User: What chemical problem does this site on a type 1 fimbrial protein from Enterobacteriaceae pose?

Expert: Its strands and loops mix exposed tyrosines with polar and charged groups, so a binder must cover greasy rings while satisfying their neighbours. Every structure and outcome here is predicted, and none is measured.

User: The target is: MKKIAMIVAMLTVSASGFAASGDVIGTGNQNVTGSLNSSTCAVSFPSDVTLPNITTADYASASQYGLIGNASVSAGNISFNGCTGQNVKVVINSPNNKSSNGIMAFPTLNGSNQSVVGIVLKEGISNKYVRVDGQESSNLMFTVDQDSFAIPVQVEALRASGSSMNSATSGTLSAQFTYTATYQ

The starting 90-residue minibinder is: MSEEIRKKLLKRFQEFDDVAQILLYEVDNPSDKKMLEKALDEFKEKVKKGEATIEDFEDLWEKIEEVFDEEDLDILEERKEKVIEVLEQQ

Predicted starting complex, target first:
């Protein structure tokens, strides 16, 4: 429970008790994805990220399709290594509900569908949004011209709707994206 | 234009362009989509070079008005005004 660990401990909670060898400090999960190619060409994909916290006031202050507060974070790169001279395509699909134009994934809020906060991905070569609906994005098709070729990915939360949000709304937003690189 | 104004203009236009890209995905006509994408990119290059004028932006806006419906234009209105405000400072 985060409240117990934080508030009274800014109020001087000592580490209580005896820590024994083998005691668990914490655990974490990591997703690892990749591809197997018929040559030395290899790809890696962006890491899991957590957006900066946003508030219902941040949402209310955003224009439609505007960034909510400062909800933007680098996810790292789609990286191709040993792929010089190859024509590659990256397609991105989210299992979340999506906007009709396919560029926004709607995160769940506490596990439930919602459509007022949209998550978008922006690639850093041309600084444009990409499709997240399993369809091709013209700005994710490349002829690789160097052995270490990287496509930066930025994750943003935008106000997807003109509708207001109840100011008491709170919870965890969650979205997933699956990247697939292929030769083209 | 001054470097301060150029940076401010680039910021305001990037905010405009981000939304225009979202709206552009909804355009069905491939010729209109390609024309607007090119017009947006060309203006952005002028901004980066410090060569963008209010007339250049007004020309871009006329092309946008030919393609986007009134609802889409309303969504862009505040961002349009912020770009114009910076262009009027030079």
């Amino acid at each position: 429970m985060k409240k117990i660990a934080m508030i009274v401990a800014m109020l001087t909670v000592s580490a209580s008790g005896f820590a024994a060898s083998g005691d668990v400090i914490g655990t974490g999960n990591q997703n690892v994805t990749g591809s197997l190619n018929s040559s030395t060409c290899a790809v890696s994909f962006p890491s899991d990220v957590t957006l900066p916290n946003i508030t219902t006031a941040d949402y209310a202050s955003a224009s439609q399709y505007g960034l909510i507060g400062n909800a933007s974070v680098s996810a790292g790169n789609i990286s191709f290594n040993g792929c010089t001279g190859q024509n590659v395509k990256v397609v991105i699909n989210s299992p979340n509900n999506k906007s009709s134009n396919g560029i926004m994934a709607f995160p769940t809020l506490n596990g439930s569908n919602q459509s007022v906060v949209g998550i978008v991905l922006k690639e850093g070569i041309s600084n444009k949004y990409v499709r997240v609906d399993g369809q091709e994005s013209s700005n994710l098709m490349f002829t690789v011209d160097q052995d270490s070729f990287a496509i930066p990915v930025q994750v943003e939360a935008l106000r997807a709707s003109g509708s207001s949000m109840n100011s008491a709304t709170s919870g965890t937003l969650s979205a997933q994206f699956t990247y697939t690189a292929t030769y083209q | 234009m001054s470097e301060e104004i150029r940076k401010k203009l680039l910021k305001r236009f990037q905010e405009f362009d981000d939304v225009a890209q979202i709206l552009l995905y909804e355009v069905d006509n491939p010729s209109d989509k390609k024309m607007l994408e090119k017009a947006l990119d060309e203006f952005k290059e002028k901004v980066k070079k410090g060569e963008a004028t209010i007339e250049d932006f007004e020309d871009l806006w006329e092309k946008i008005e030919e393609v986007f419906d009134e609802e889409d234009l309303d969504i862009l209105e505040e961002r349009k005004e912020k770009v114009i405000e910076v262009l009027e400072q030079q």

Is Q14R with Y25Q and E37Q likely to harm binding?

Expert: Yes, severely: no reliable binding pose is predicted. In the starting design, our running best, binder Gln14 hydrogen-bonds to target Asn127. Binder Tyr25, also in helix 1, rests on target Asn101, Ile103 and Arg131 and bonds to the Tyr129 backbone. Glu37, in helix 2, has no steady partner. The edits' separate effects are unknown.

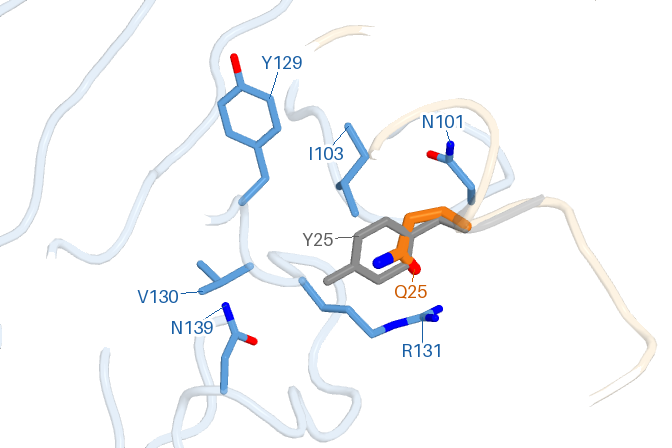
Y25Q overlaid on the earlier pose near target Asn101, Ile103 and Arg131, with the old side chain gray, the new orange and the target blue. In every panel, a dashed line is a polar contact in that particular model; the description keeps to bonds found in a majority of the models.

User: How does the candidate with Y25H and R79F fare against the running best?

Expert: About equally, by prediction, so it is not kept. His25 retains target Asn101 and Ile103 but loses Arg131 and the backbone bond. In helix 4, Phe79 trades arginine's hydrogen bond to the target's Gln64 backbone for packing against Ser63 and Gly66, which may compensate.

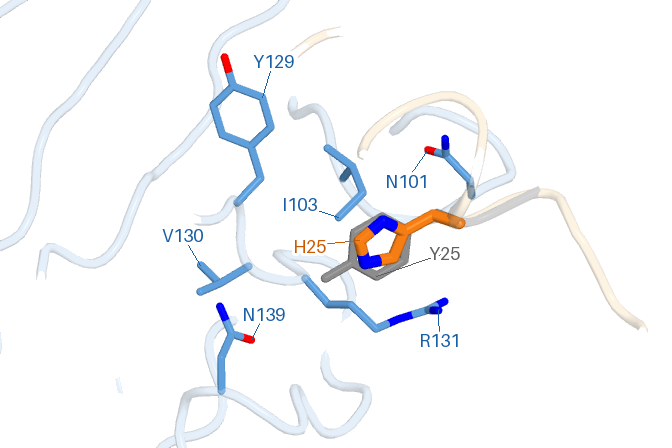
Y25H beside target Asn101, Ile103, Tyr129 and Arg131.

User: How do Q21D, I22M and Y25E alter recognition of the target?

Expert: Predicted recognition worsens sharply, leaving no dependable pose. Binder Gln21 normally lies against target Lys128 and bonds to the Asn127 and Tyr129 backbones; aspartate is shorter and lacks its amide donor. Binder Ile22 touches both target Tyr65 and Tyr129. With three neighbours changed, none can be singled out.

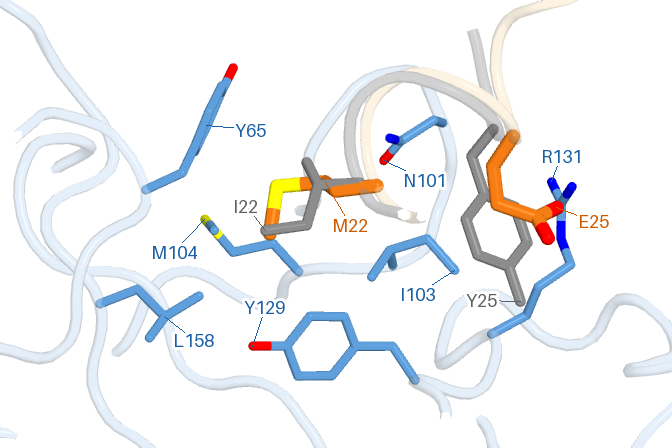
I22M and Y25E among target Tyr65, Ile103, Tyr129 and Arg131.

User: Stronger or weaker binding with Q21L and Y25F?

Expert: Weaker, as modelled. Leu21 still touches target Lys128, and Phe25 keeps Asn101 and Ile103 but not Arg131. Neither side chain can hydrogen-bond, and their backbone partners are lost, as is binder Gln14's bond to Asn127. Packing alone seems insufficient here.

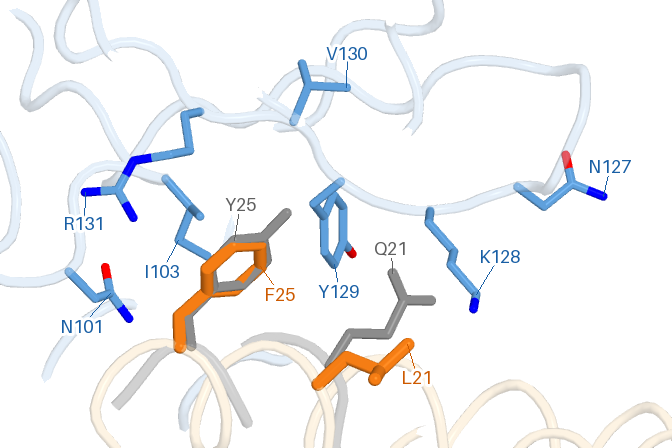
Y25F and Q21L near target Ile103, Lys128 and Tyr129.

User: What do D18T and Y25R do to affinity?

Expert: They greatly reduce predicted affinity, and the pose becomes uncertain. Binder Asp18, in helix 1, forms a salt bridge with target Lys122 and packs against Tyr129. Threonine removes that charge, while Arg25 would put a positive charge near target Arg131. Either could hurt.

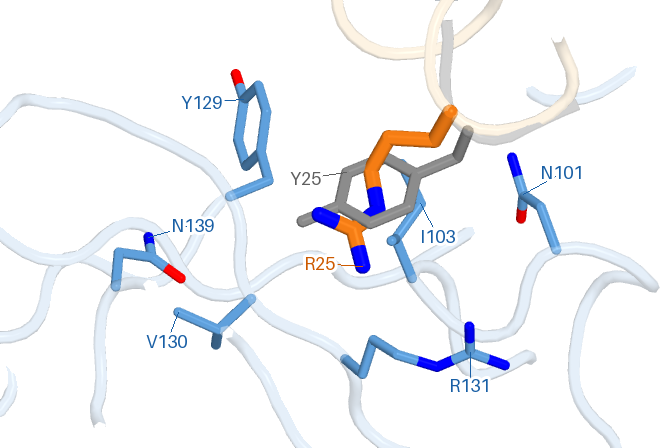
Y25R near target Asn101, Ile103 and Arg131.

User: Would a candidate with D18I, Q21L and R79Y bind better or worse than the running best?

Expert: Far worse, in the prediction, with no convincing placement. Hydrocarbon replaces the binder groups that pair with target Lys122 and the nearby backbone, probably leaving those partners unsatisfied. Tyr79's share is unclear.

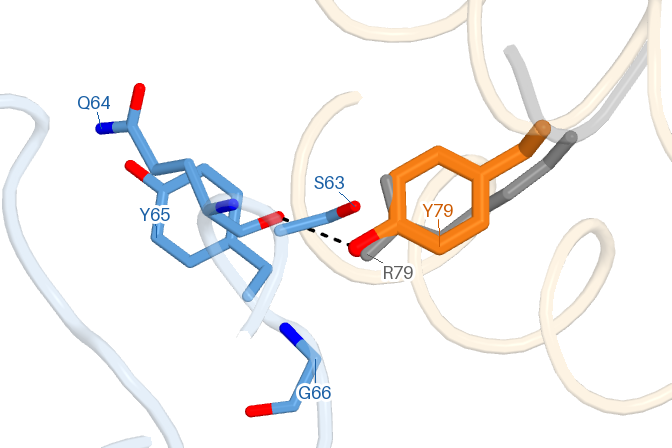
R79Y beside target Ser63, Gln64, Tyr65 and Gly66.

User: Are Q14H, Q21W and I75T likely to be harmful?

Expert: Yes, very: modelling finds no trustworthy pose. Both binder glutamines that reach target Asn127 become rings, and tryptophan may crowd the strand. In helix 4, threonine offers less greasy surface than Ile75 lays against target Gln64 and Tyr65.

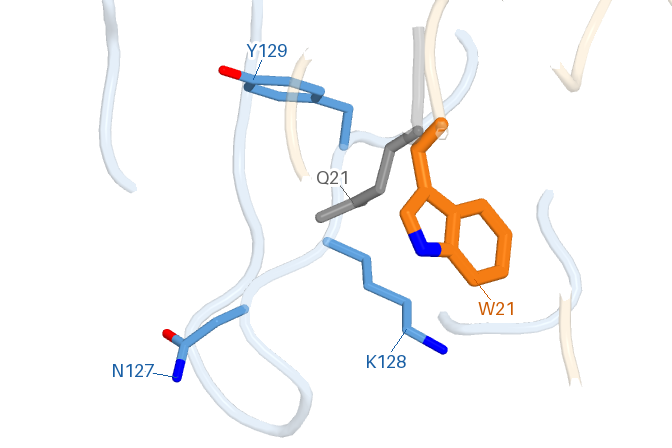
Q21W beside target Asn127, Lys128 and Tyr129.

User: Briefly, how does the Q14E, D18N and Q21A candidate fare?

Expert: Much worse, with no settled pose predicted. Asn18 keeps aspartate's shape without its charge for target Lys122, Ala21 has no hydrogen-bonding side chain, and Glu14 loses an amide donor near target Asn127. These losses may add up.

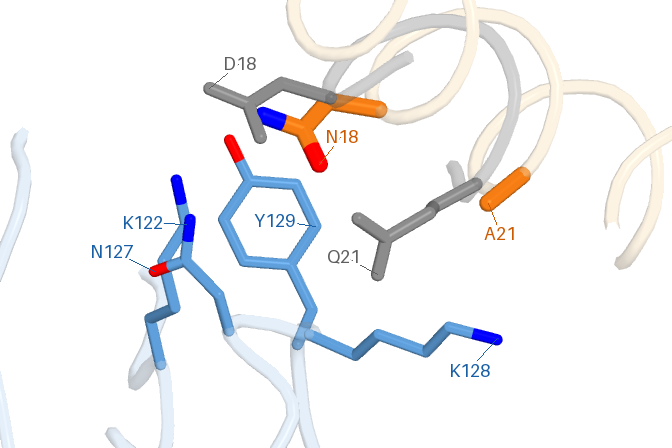
D18N and Q21A near target Lys122, Asn127, Lys128 and Tyr129.

User: What happens to recognition with D18A, E37A and K44H?

Expert: It is predicted to deteriorate badly, and the pose is unresolved. In the binder's helix 2, Glu37 has no steady contact and Lys44 only grazes target Ser126 and Asn127. That makes losing the salt bridge to target Lys122 the likeliest cause, though it is not isolated.

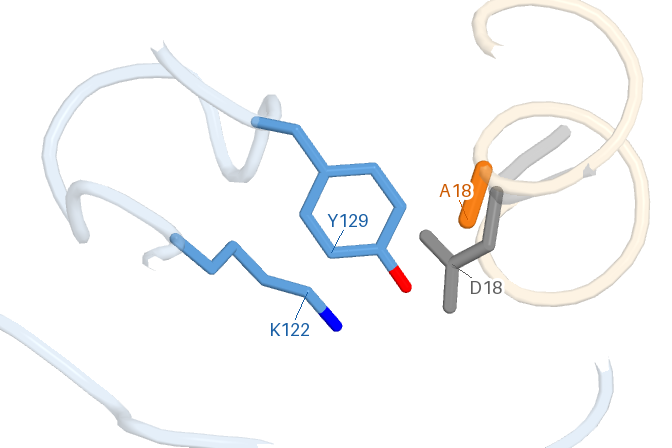
D18A beside target Lys122 and Tyr129.

User: Do D18Y, K44E and E78A make binding stronger or weaker?

Expert: Far weaker, by prediction, without a credible pose. Removing binder Asp18 could relieve repulsion from nearby target Glu156, but tyrosine is bulky and cannot form the salt bridge. Ala78, in helix 4, also forfeits glutamate's hydrogen bond to target Ser63, and position 44 reverses charge.

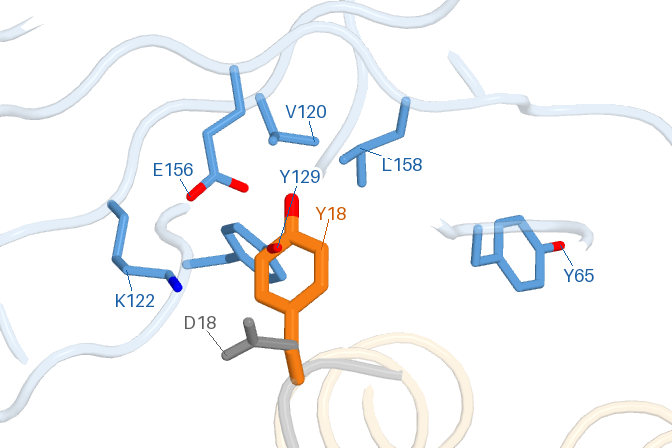
D18Y overlaid on the earlier pose near target Lys122, Tyr129 and Glu156.

User: How is affinity affected by D18W with E26Y?

Expert: Computed affinity falls steeply, and the binder has no clear placement. Large rings replace the acids that meet target Lys122 and Asn101. Lost charge or crowding could explain it.

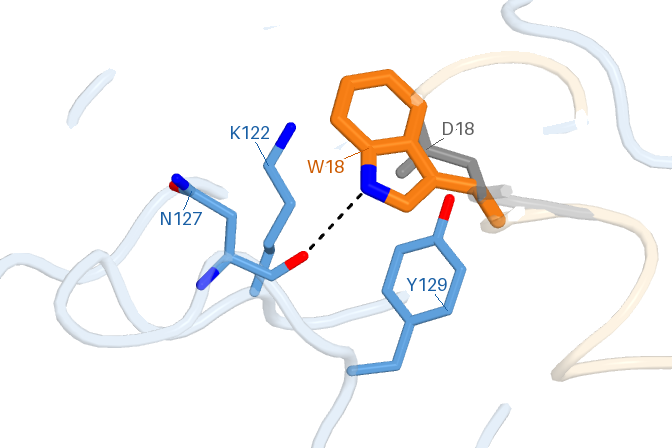
D18W near target Lys122, Asn127 and Tyr129.

User: Would D17Q with R79K bind better or worse than the running best?

Expert: Better, as predicted, and this candidate becomes the running best. Gln17 brushes target Lys128, where aspartate had no steady contact. Lys79 gives up the bond to target Gln64 and just grazes Ser63. These contacts hardly explain the gain. However, binder Gln14 now bonds to the Asn127 backbone and Gln21 packs against Tyr129, suggesting that helix 1 seats better.

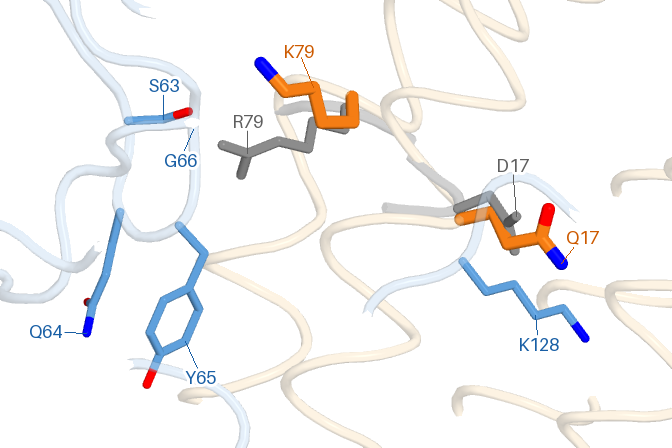
R79K and D17Q with target Ser63, Gln64 and Lys128.

User: Is adding Q21E, L23I and E26P likely to harm binding?

Expert: Yes, greatly, and no firm pose is predicted. Glu21 cannot donate a side-chain hydrogen bond to the target's Tyr129 backbone. Ile23 reshapes a side chain that touches target Tyr65, and proline may distort the binder's helix beside target Asn101.

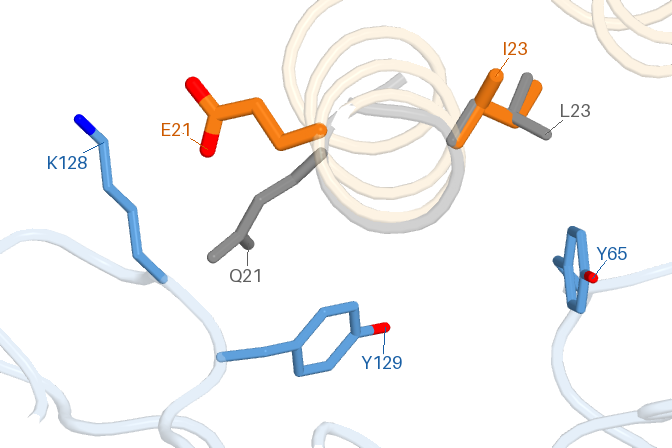
Q21E and L23I overlaid on the earlier pose near target Tyr65, Lys128 and Tyr129.

User: How does the Q21S and Y25M candidate compare with the running best?

Expert: It fares worse in the prediction. Ser21 only skims target Tyr129, apparently too short for glutamine's packing and backbone bond. Met25 keeps target Asn101 and Ile103 but loses Arg131. Binder Ile22 also loses its backbone bond to Asn101 and its contact with Met104.

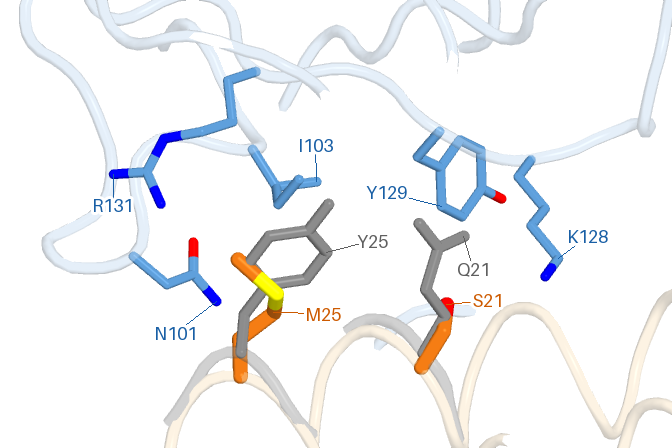
Y25M and Q21S near target Ile103, Lys128, Tyr129 and Arg131.

User: How do V19I, Y25E and E26D alter recognition?

Expert: Predicted recognition improves, making this the running best. The larger Ile19 keeps target Tyr65 and also reaches Gly66. Glu25 still packs against target Asn101 and Ile103 while forming a salt bridge with Arg131, and the shorter Asp26 adds a hydrogen bond to Asn101. No edit earns sole credit. Y25E also appears in the poor candidate with Q21D and I22M, so its surroundings evidently matter.

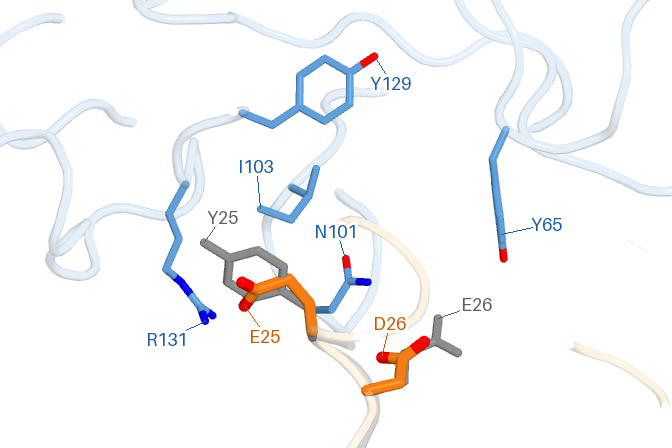
Y25E and E26D near target Asn101, Ile103 and Arg131.

User: Which design is best overall?

Expert: That one, carrying D17Q, V19I, Y25E, E26D and R79K. It is predicted to bind far better than the start, with a confidently modelled interface.

Its sequence is: MSEEIRKKLLKRFQEFQDIAQILLEDVDNPSDKKMLEKALDEFKEKVKKGEATIEDFEDLWEKIEEVFDEEDLDILEEKKEKVIEVLEQQ

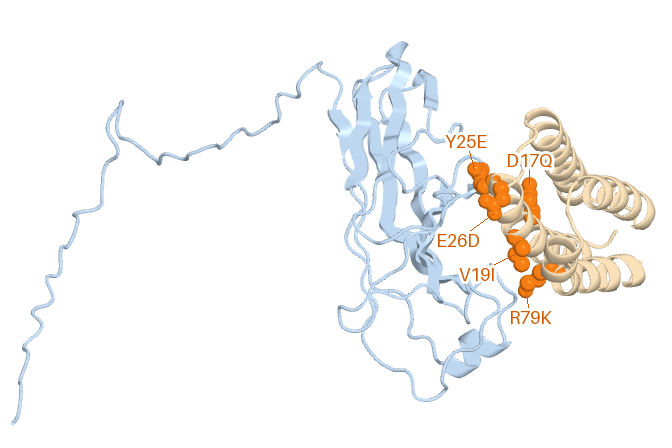
The final complex, with the target pale blue, the binder pale orange and changed side chains as orange spheres.

User: What does this target want from a binder?

Expert: The predictions favor a first helix with a hydrophobic core of contacts and polar edges. Binder Ile19, Ile22 and Leu23, helped by Ile75, cover target Tyr65, and Ile22 also meets Met104 and Tyr129. Binder acids face the target's positive groups: Asp18 with Lys122, Glu25 with Arg131, and Asp41 with Lys128. Binder Gln14, Gln21, Asp26 and Glu78 supply hydrogen bonds to target Asn127, the Tyr129 backbone, Asn101 and Ser63, respectively.

Positions 25 and 79 appear to allow some variety. The predictions argue against replacing Asp18 or Gln21, whether with smaller, greasier or bulkier side chains: every such candidate fares worse, although each carries other edits too.